# Reading the interface of a minibinder on a leucine-rich repeat protein

The surface our binder covers is an exposed strand and the adjoining loops near the N-terminus of a leucine-rich repeat domain-containing protein from Eubacteriales. The binder has 74 residues.

Target sequence: MDLARERDDAYEKLYVELPEGFTTITANMFGDIQIKELYIPVSVTKIEEGAFGAQIYITNIRVSSINPKYRSQNGVLYNKKMTTLICYPMSKKGSTFVVPDTVRKTAPLSFRGNYYLEKVVLPKNLRKLGRGSFLKSAISEWRCDGGVKKYAKSAFNYIDAADGCIDNSILFYGKRSEGL

Starting binder: MYSFEKVVPKDDQETFVRTVLRYLLLHQKGGEEVRVRFTSSPSPDDDDKVTMRFETSSPVLFDIAYRKFILDED

Here is the predicted structure of the unmutated complex.
């Protein structure tokens, strides 16, 4: 699927570096302001849930290599140890993503809203997919590398803030290979 | 890069960043890549204030922001 709905002329092309001295990126930090790329400095030690939830054009989240709590890899936001995948930017391109083998869980809404990504390869030691991780995404296929069988089925099925989860239908809805 | 500084209350850093970004986006032409950087440092004369430094790659957006936030024009 092509996300041409967000025409290049309508894209915000703003690359923003946040100042040293901030300790927290709040959920309200940008309001409805849209950015394309964000740099997170060393001083930021907390990122509130939902901080990127309205960032429909963001392609890249970078973090200072010496930040003590967070790390980025190829524009994707993780905690420092890369045991939690926190945010896969909504406008990050690529049809297939291999989640690093160190990742044990995804944050809530971590892949939400990305229409480029169609396939996710999950690591075999994944313990938890956060609620709504794939909500409103184009993901239609995922694979469990190595046969890990205890993915948190409820993570596909629940968005606590909006609606109750429909376990199997949310899973099938996130899989778009049928009928396309 | 083009830059200016402005002293703001320490609690207003987030608001300053948001306000500048919103103002720039109202004047940005589509398709242009613009980098902006905010840094802050303690104000030597007031523990409750910080010096915010704004930097941008766009001379046009710099001039617009400078007029608004330093010269207080509208």
């Amino acid at each position: 699927m092509d996300l041409a709905r967000e025409r290049d002329d309508a894209y915000e092309k703003l690359y923003v570096e946040l100042p040293e001295g901030f300790t927290t990126i709040t959920a309200n930090m940008f309001g409805d302001i849209q950015i394309k790329e964000l740099y997170i400095p060393v001083s930021v030690t907390k990122i509130e849930e939902g901080a990127f939830g309205a960032q429909i054009y963001i392609t890249n989240i970078r973090v200072s290599s010496i930040n003590p709590k967070y790390r980025s890899q190829n524009g994707v936001l993780y905690n420092k140890k890369m045991t939690t995948l926190i945010c896969y930017p909504m406008s990050k391109k690529g049809s297939t993503f291999v989640v690093p083998d160190t990742v044990r869980k995804t944050a809530p809404l971590s892949f939400r809203g990305n229409y480029y990504l169609e396939k996710v390869v999950l690591p075999k030691n994944l313990r938890k997919l956060g609620r709504g991780s794939f909500l409103k995404s184009a993901i239609s296929e995922w694979r469990c590398d190595g046969g890990v069988k205890k993915y948190a089925k409820s993570a596909f099925n629940y968005i606590d803030a909006a609606d109750g989860c429909i376990d199997n239908s949310i899973l099938f809805y996130g899989k778009r290979s049928e009928g396309l | 890069m083009y830059s200016f500084e402005k002293v703001v209350p320490k609690d207003d850093q987030e608001t300053f960043v948001r306000t500048v970004l919103r103002y720039l986006l109202l004047h940005q032409k589509g398709g242009e890549e613009v980098r902006v950087r905010f840094t802050s440092s303690p104000s030597p004369d007031d523990d409750d204030k910080v010096t915010m430094r704004f930097e941008t790659s766009s001379p046009v957006l710099f001039d617009i922001a400078y007029r608004k936030f330093i010269l207080d024009e509208d």

At the outset, the binder's second strand pairs with the target's backbone from Lys13 to Glu17, while its first helix lies against the target's Pro19, Phe22, Phe30 and Ile33. Every structure and effect described here is a model's prediction, untested by experiment.

Each mutant changes one or more binder residues in the best design so far, and its changes are carried forward only if it is predicted to improve on that design.

## 1. Position 18

The predicted outcome of arginine 18 to glycine is a loss of binding. The binder's Arg18, in the first helix, donates a hydrogen bond to the backbone of the target's Met29; with glycine, the model cannot place the binder reliably. Glycine has no side chain to make that bond and tends to destabilize helices, so either effect could be responsible.

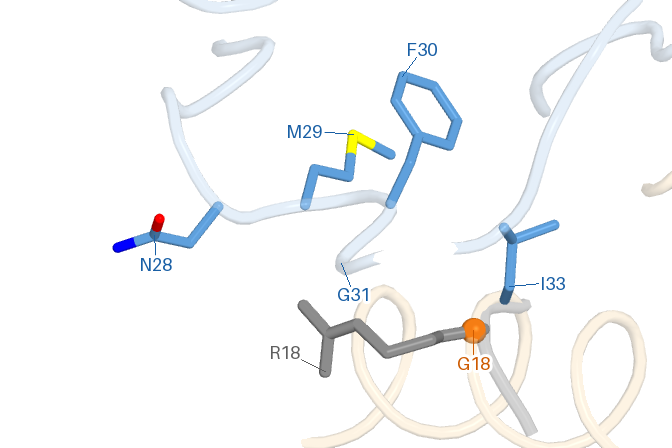
Arginine 18 to glycine near the target's Asn28, Met29 and Phe30, with the old side chain gray, the new one orange and target residues blue. In every panel, a dashed line is a polar contact in that particular model; the text goes by what most predictions agree on, which may be fewer bonds.

## 2. Position 13

Relative to the starting design, glutamine 13 to leucine is predicted to make a better binder. This helix glutamine only grazes the target's Phe22, whereas leucine settles against Pro19, Gly21 and Phe22. A nonpolar side chain probably suits this patch because it covers the proline and phenyl rings without burying a polar amide. Leu13 is carried forward.

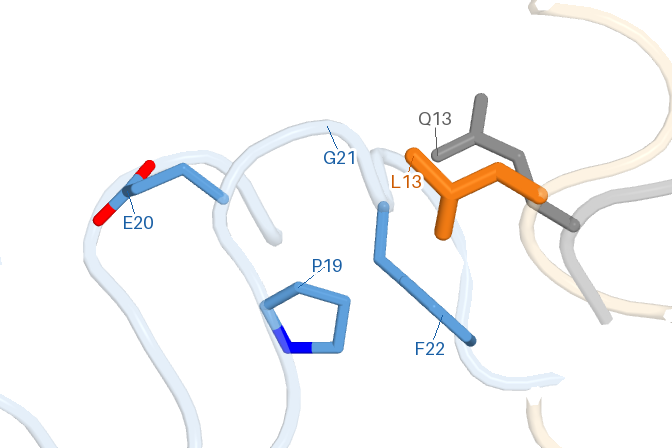
Glutamine 13 to leucine beside the target's Pro19, Gly21 and Phe22.

## 3. Positions 17, 22 and 37

Valine 17 to isoleucine, arginine 22 to glutamine and arginine 37 to lysine together yield a looser binder in the model. On the helix, Ile17 keeps valine's contacts with the target's Pro19 and Phe22, and Gln22 rests on the target's Ile33, which arginine only brushed. On the strand, Lys37 still touches the target's Glu17 but lacks arginine's salt bridge. That loss may matter, though the combination cannot single out a cause.

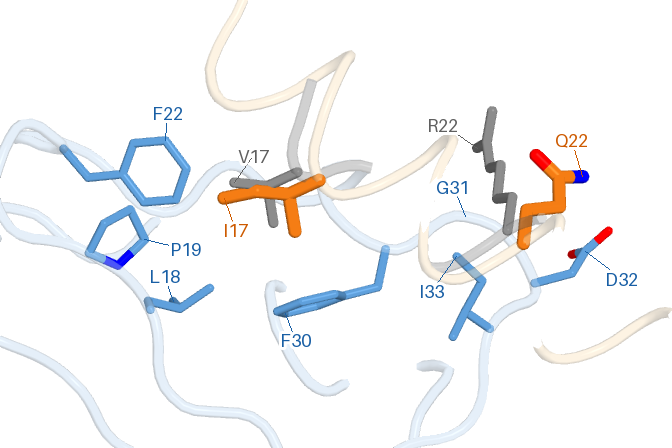
Valine 17 to isoleucine and arginine 22 to glutamine, with the target's Pro19, Phe22 and Ile33.

## 4. Positions 14, 18 and 22

With glutamate 14 to arginine, arginine 18 to glutamine and arginine 22 to lysine, the modelled interface is about as good as that of the best design so far. Arg14 stays on the target's Phe22 and adds a hydrogen bond to the backbone of its Thr24. Gln18 keeps the bond to the target's Met29 backbone but loses the packing on Met29 and a bond to Asn28. Lys22 makes no lasting contact. Gains and losses may cancel, and the changes are not kept.

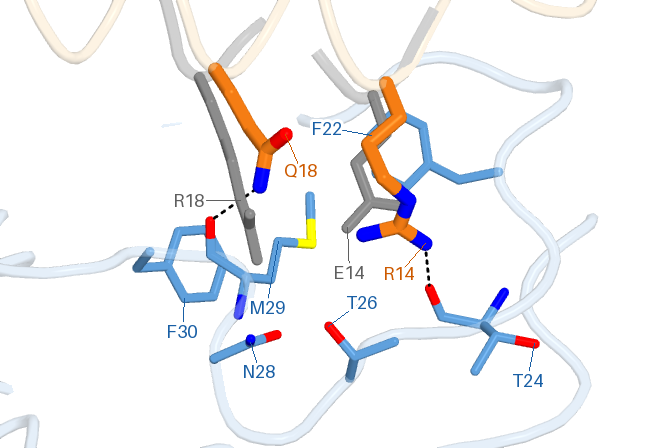
Glutamate 14 to arginine and arginine 18 to glutamine, with the target's Phe22, Thr24, Asn28 and Met29.

## 5. Positions 35 and 39

The computed outcome of arginine 35 to tyrosine with threonine 39 to isoleucine is a gain in binding. Both lie on the pairing strand. Tyr35 lies against the target's Tyr15, as arginine did, and an aromatic ring may be the better partner for another ring. Ile39, like threonine, hardly reaches the target's Pro19. Elsewhere, the binder's Leu24 gains contact with the target's Leu14. Both changes are carried forward, with their separate contributions unresolved.

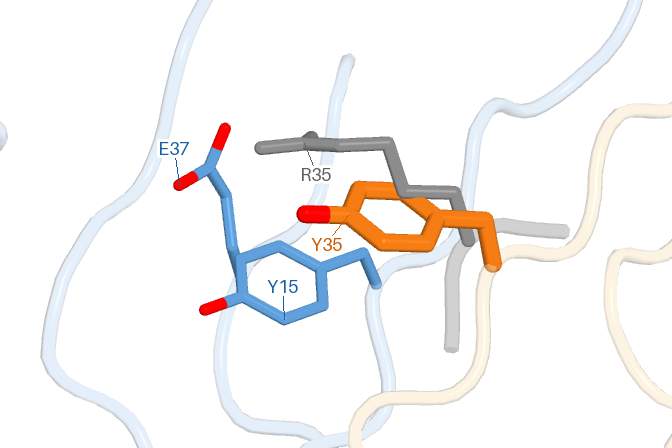
Arginine 35 to tyrosine beside the target's Tyr15 and Glu37.

## 6. Positions 21, 22 and 31

Compared with the best design so far, leucine 21 to phenylalanine, arginine 22 to histidine and glycine 31 to proline make a poorer predicted binder. Phe21 meets the same nonpolar target residues as leucine: Val16, Phe30 and Ile33. His22 loses a faint contact with Ile33, and Pro31, in the loop after the helix, only skims the target, as glycine did. The contacts offer little explanation; a bulkier ring or a stiffer loop could be the cost.

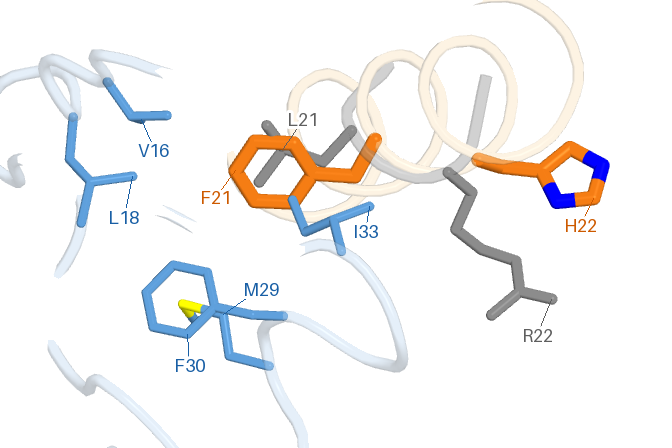
Leucine 21 to phenylalanine and arginine 22 to histidine, with the target's Val16, Phe30 and Ile33.

## 7. Positions 21 and 38

Leucine 21 to phenylalanine, combined with phenylalanine 38 to lysine, yields a much looser predicted binder. No dependable bound structure emerges. The binder's Phe38 normally pairs its backbone with the target's Glu17 and rests on Pro19. Lysine would bring a charge to that nonpolar contact, a plausible penalty, although Phe21 may contribute too.

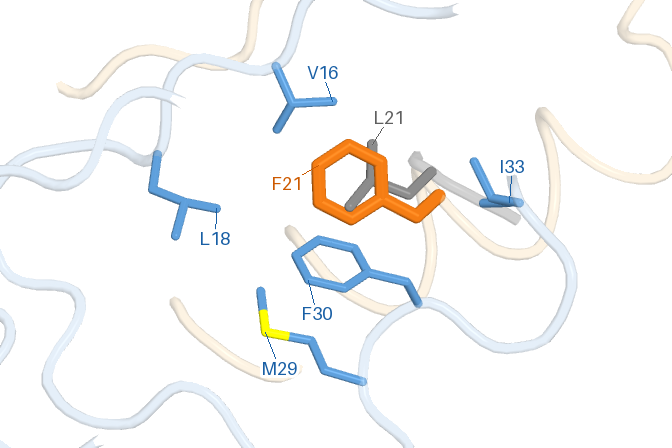
Leucine 21 to phenylalanine among the target's Val16, Leu18, Phe30 and Ile33.

## 8. Positions 24 and 39

With leucine 24 to methionine and isoleucine 39 back to threonine, the modelled interface roughly matches that of the best design so far. Met24 takes over leucine's contact with the target's Leu14, as suits a similarly nonpolar side chain, and position 39 remains marginal. The binder's Arg22 gains a salt bridge to the target's Asp32 without a net benefit. Neither change is kept, but the tie hints that Tyr35 mattered more than Ile39 in mutant 5.

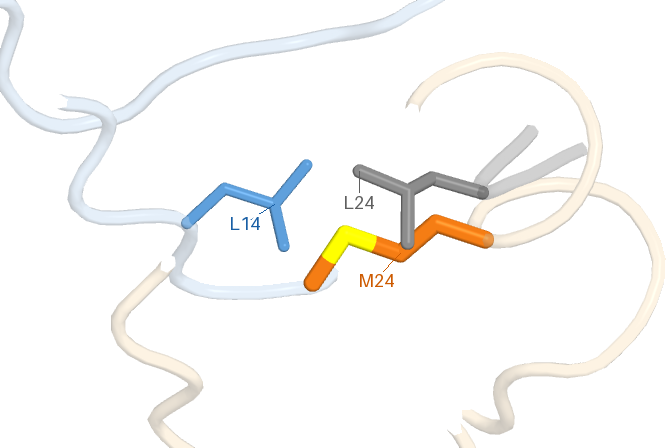
Leucine 24 to methionine beside the target's Leu14.

## 9. Position 40

The predicted outcome of serine 40 to isoleucine is a large loss of binding. The binder's Ser40, on the pairing strand, hydrogen-bonds to the backbone of the target's Glu20; with isoleucine, the model finds no convincing placement. Isoleucine is bulkier and lacks a hydroxyl, so this single change suggests that the site needs a small polar side chain.

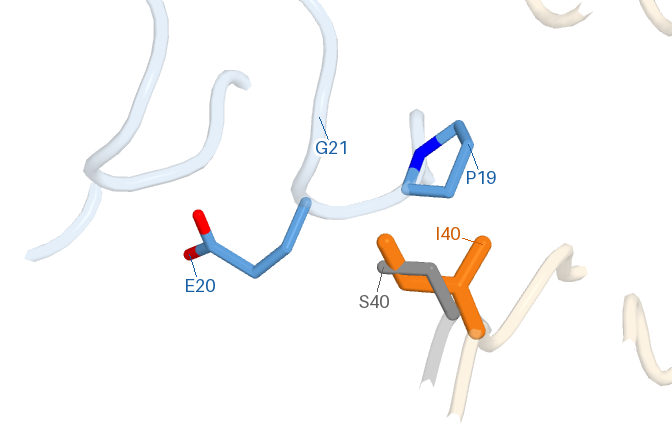
Serine 40 to isoleucine beside the target's Pro19, Glu20 and Gly21.

## 10. Positions 13, 31 and 39

Against the best design so far, leucine 13 to phenylalanine, glycine 31 to serine and isoleucine 39 to asparagine make a poorer binder in the model. Phe13 covers the same target residues as leucine, Pro19, Gly21 and Phe22, so its extra bulk reaches nothing new. Ser31 and Asn39 remain peripheral, and the binder's Gln28 replaces its Leu24 against the target's Leu14. These contacts do not reveal which change is responsible.

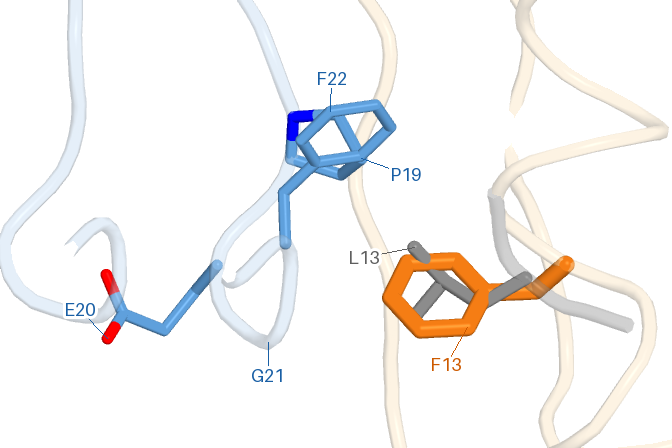
Leucine 13 to phenylalanine against the target's Pro19, Gly21 and Phe22.

## 11. Position 14

Glutamate 14 to leucine, applied alone, yields a looser predicted binder. Leucine keeps this helix position's contact with the target's Phe22 and adds Met29, while the binder's Leu21 loses the target's Phe30. Added nonpolar contact is therefore no guarantee of improvement. The helix may sit differently, or this position may prefer a polar side chain.

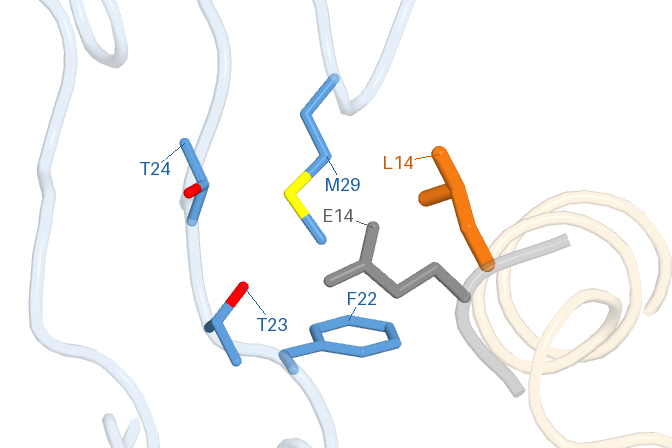
Glutamate 14 to leucine near the target's Phe22, Thr23, Thr24 and Met29.

## 12. Positions 14, 21 and 52

With glutamate 14 to arginine, leucine 21 to tyrosine and methionine 52 to phenylalanine, the modelled interface is far worse than that of the best design so far. The binder has no reliable placement. Arg14 was tolerated in mutant 4, which points toward the other changes. Tyr21 would push a polar-tipped ring toward the target's Val16, Phe30 and Ile33, and Phe52, on the third strand, replaces a flexible contact with the target's Pro19 with a rigid ring. Either could crowd the interface.

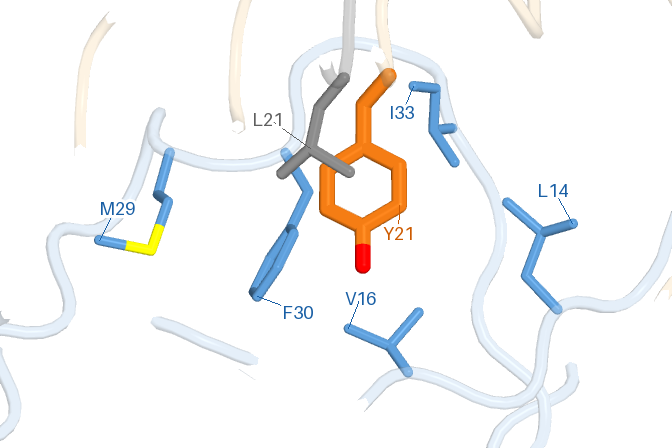
Leucine 21 to tyrosine among the target's Leu14, Val16, Phe30 and Ile33.

## 13. Position 28

The computed outcome of glutamine 28 to serine is a gain in binding. Both residues touch the target's Glu12 from the loop after the helix. Elsewhere, the binder's Glu33 gains a hydrogen bond to the target's Tyr15 and its Arg18 regains packing on the target's Met29, while its Leu24 and Val34 leave the target's Leu14. The smaller side chain may let the loop settle differently, but the contacts give no clear reason. Ser28 is carried forward.

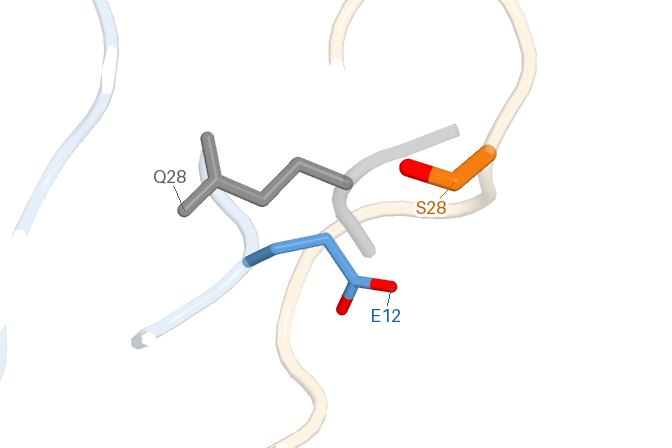
Glutamine 28 to serine beside the target's Glu12, with the old binder laid onto the new pose.

## 14. Positions 37 and 40

Relative to the best design so far, arginine 37 to lysine with serine 40 to valine makes a much poorer predicted binder. Here Lys37 preserves the salt bridge to the target's Glu17. Val40 trades the hydrogen bond to the target's Glu20 backbone for packing on Pro19, which the binder's Met52 no longer touches. Given mutant 9, a branched nonpolar residue at position 40 is the likelier cause.

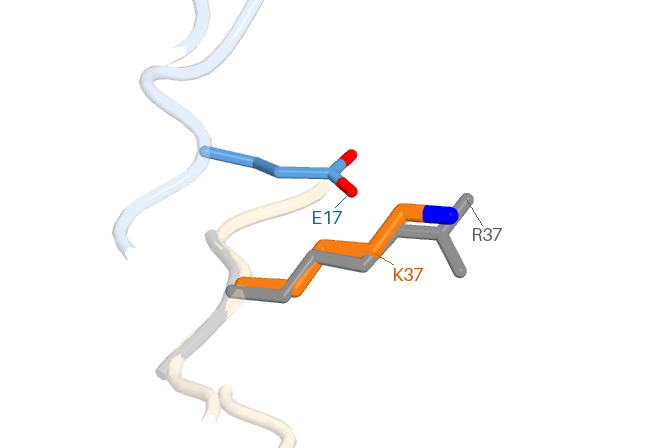
Arginine 37 to lysine beside the target's Glu17.

## 15. Position 14

Glutamate 14 to leucine, now applied to the Ser28 design, yields a looser binder in the model. In this background the binder's Glu14 hydrogen-bonds to the target's Thr23, including its backbone. Leucine gives that up while touching the target's Phe22 and Met29, and the binder's Leu13 slips off the target's Pro19. Together with mutant 11, this suggests that position 14 is better served by a polar tip.

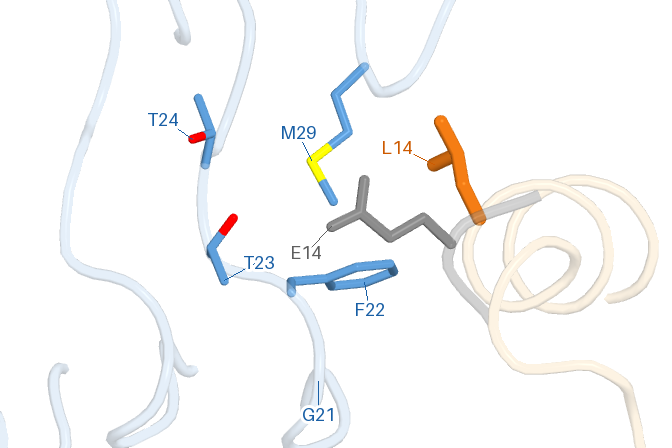
Glutamate 14 to leucine with the target's Phe22, Thr23 and Met29.

## 16. Position 30

With glycine 30 to proline, the modelled interface is far worse than that of the best design so far. The binder's Gly30 skims the target from Asp9 to Glu12, whereas proline grazes only Glu12. The neighbouring Gly31 loses its backbone pairing with the target's Tyr11, and the binder's Leu13 and Arg18 lose packing on the target's Pro19 and Met29, respectively. Proline restricts the backbone, so it probably reshapes the loop and shifts the helix.

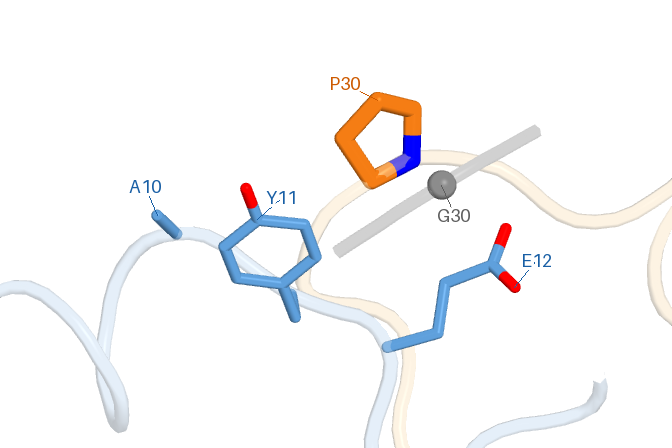
Glycine 30 to proline near the target's Ala10, Tyr11 and Glu12.

## 17. Positions 27, 29 and 37

The predicted outcome of histidine 27 to phenylalanine, lysine 29 to alanine and arginine 37 to lysine is a gain in binding. Neither Phe27 nor Ala29, both in the loop, holds a steady target contact, and Lys37 retains the salt bridge to the target's Glu17. The binder's Leu24 and Val34 return to the target's Leu14, and its Gly31 bonds to the target's Lys13 instead of Tyr11. The benefit may come indirectly from loop shape, with no single change isolated. All three are carried forward.

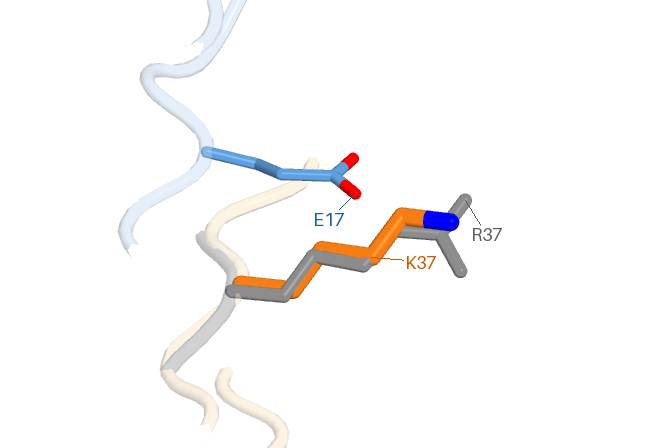
Arginine 37 to lysine next to the target's Glu17.

## 18. Position 48

Compared with the best design so far, aspartate 48 to glycine is predicted to make a much poorer binder. Neither residue has a lasting contact with the target, so the contacts do not explain the result. The aspartate may help organize the binder's loop between its second and third strands.

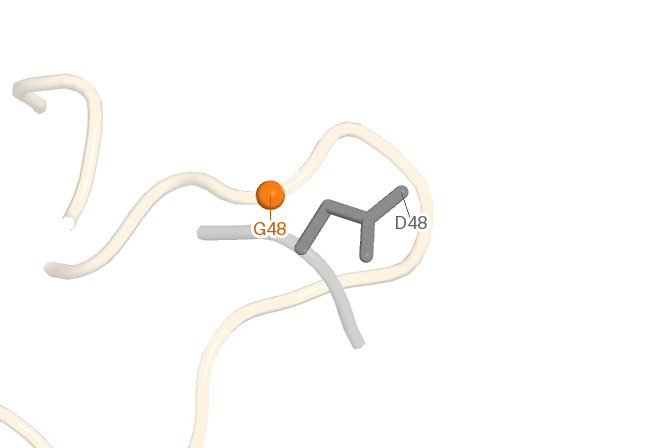
Aspartate 48 to glycine, with no target residue close enough to be drawn.

## What this target wants from a binder

The best design overall is mutant 17, predicted to bind far better than the starting design and modelled with a confident interface. It carries Leu13, Phe27, Ser28, Ala29, Tyr35, Lys37 and Ile39.

Final binder: MYSFEKVVPKDDLETFVRTVLRYLLLFSAGGEEVYVKFISSPSPDDDDKVTMRFETSSPVLFDIAYRKFILDED

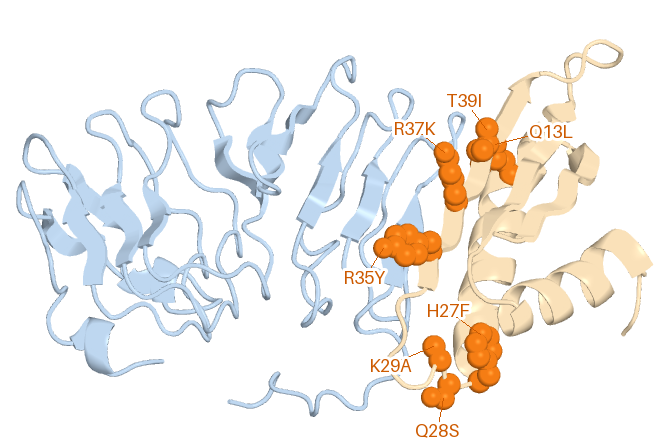
The whole final complex, with the target pale blue, the binder pale orange and side chains that differ from the start as orange spheres.

The predictions favor a binder that extends the target's sheet, with binder Val34, Val36 and Phe38 pairing along the backbone from target Lys13 to Glu17. On that strand they favor a positive charge at position 37 facing the target's Glu17, a small hydrogen-bonding serine at 40 for its Glu20 backbone, and probably an aromatic ring at 35 against its Tyr15.

They also favor nonpolar cover for the target's Pro19 and Phe22, supplied by binder Leu13, Val17, Phe38 and Met52, with binder Leu21 on target Val16 and Phe30, and leucine or methionine at 24 on target Leu14. Position 14 appears to need a polar tip that reaches the target's Thr23 or Thr24, and serine is preferred to glutamine at 28.

The predictions argue against branched nonpolar residues at 40, leucine at 14, proline at 30 and glycine at 18 or 48. Aromatic rings at 13, 21 or 52 and lysine at 38 are also suspect, although each appears only alongside other changes.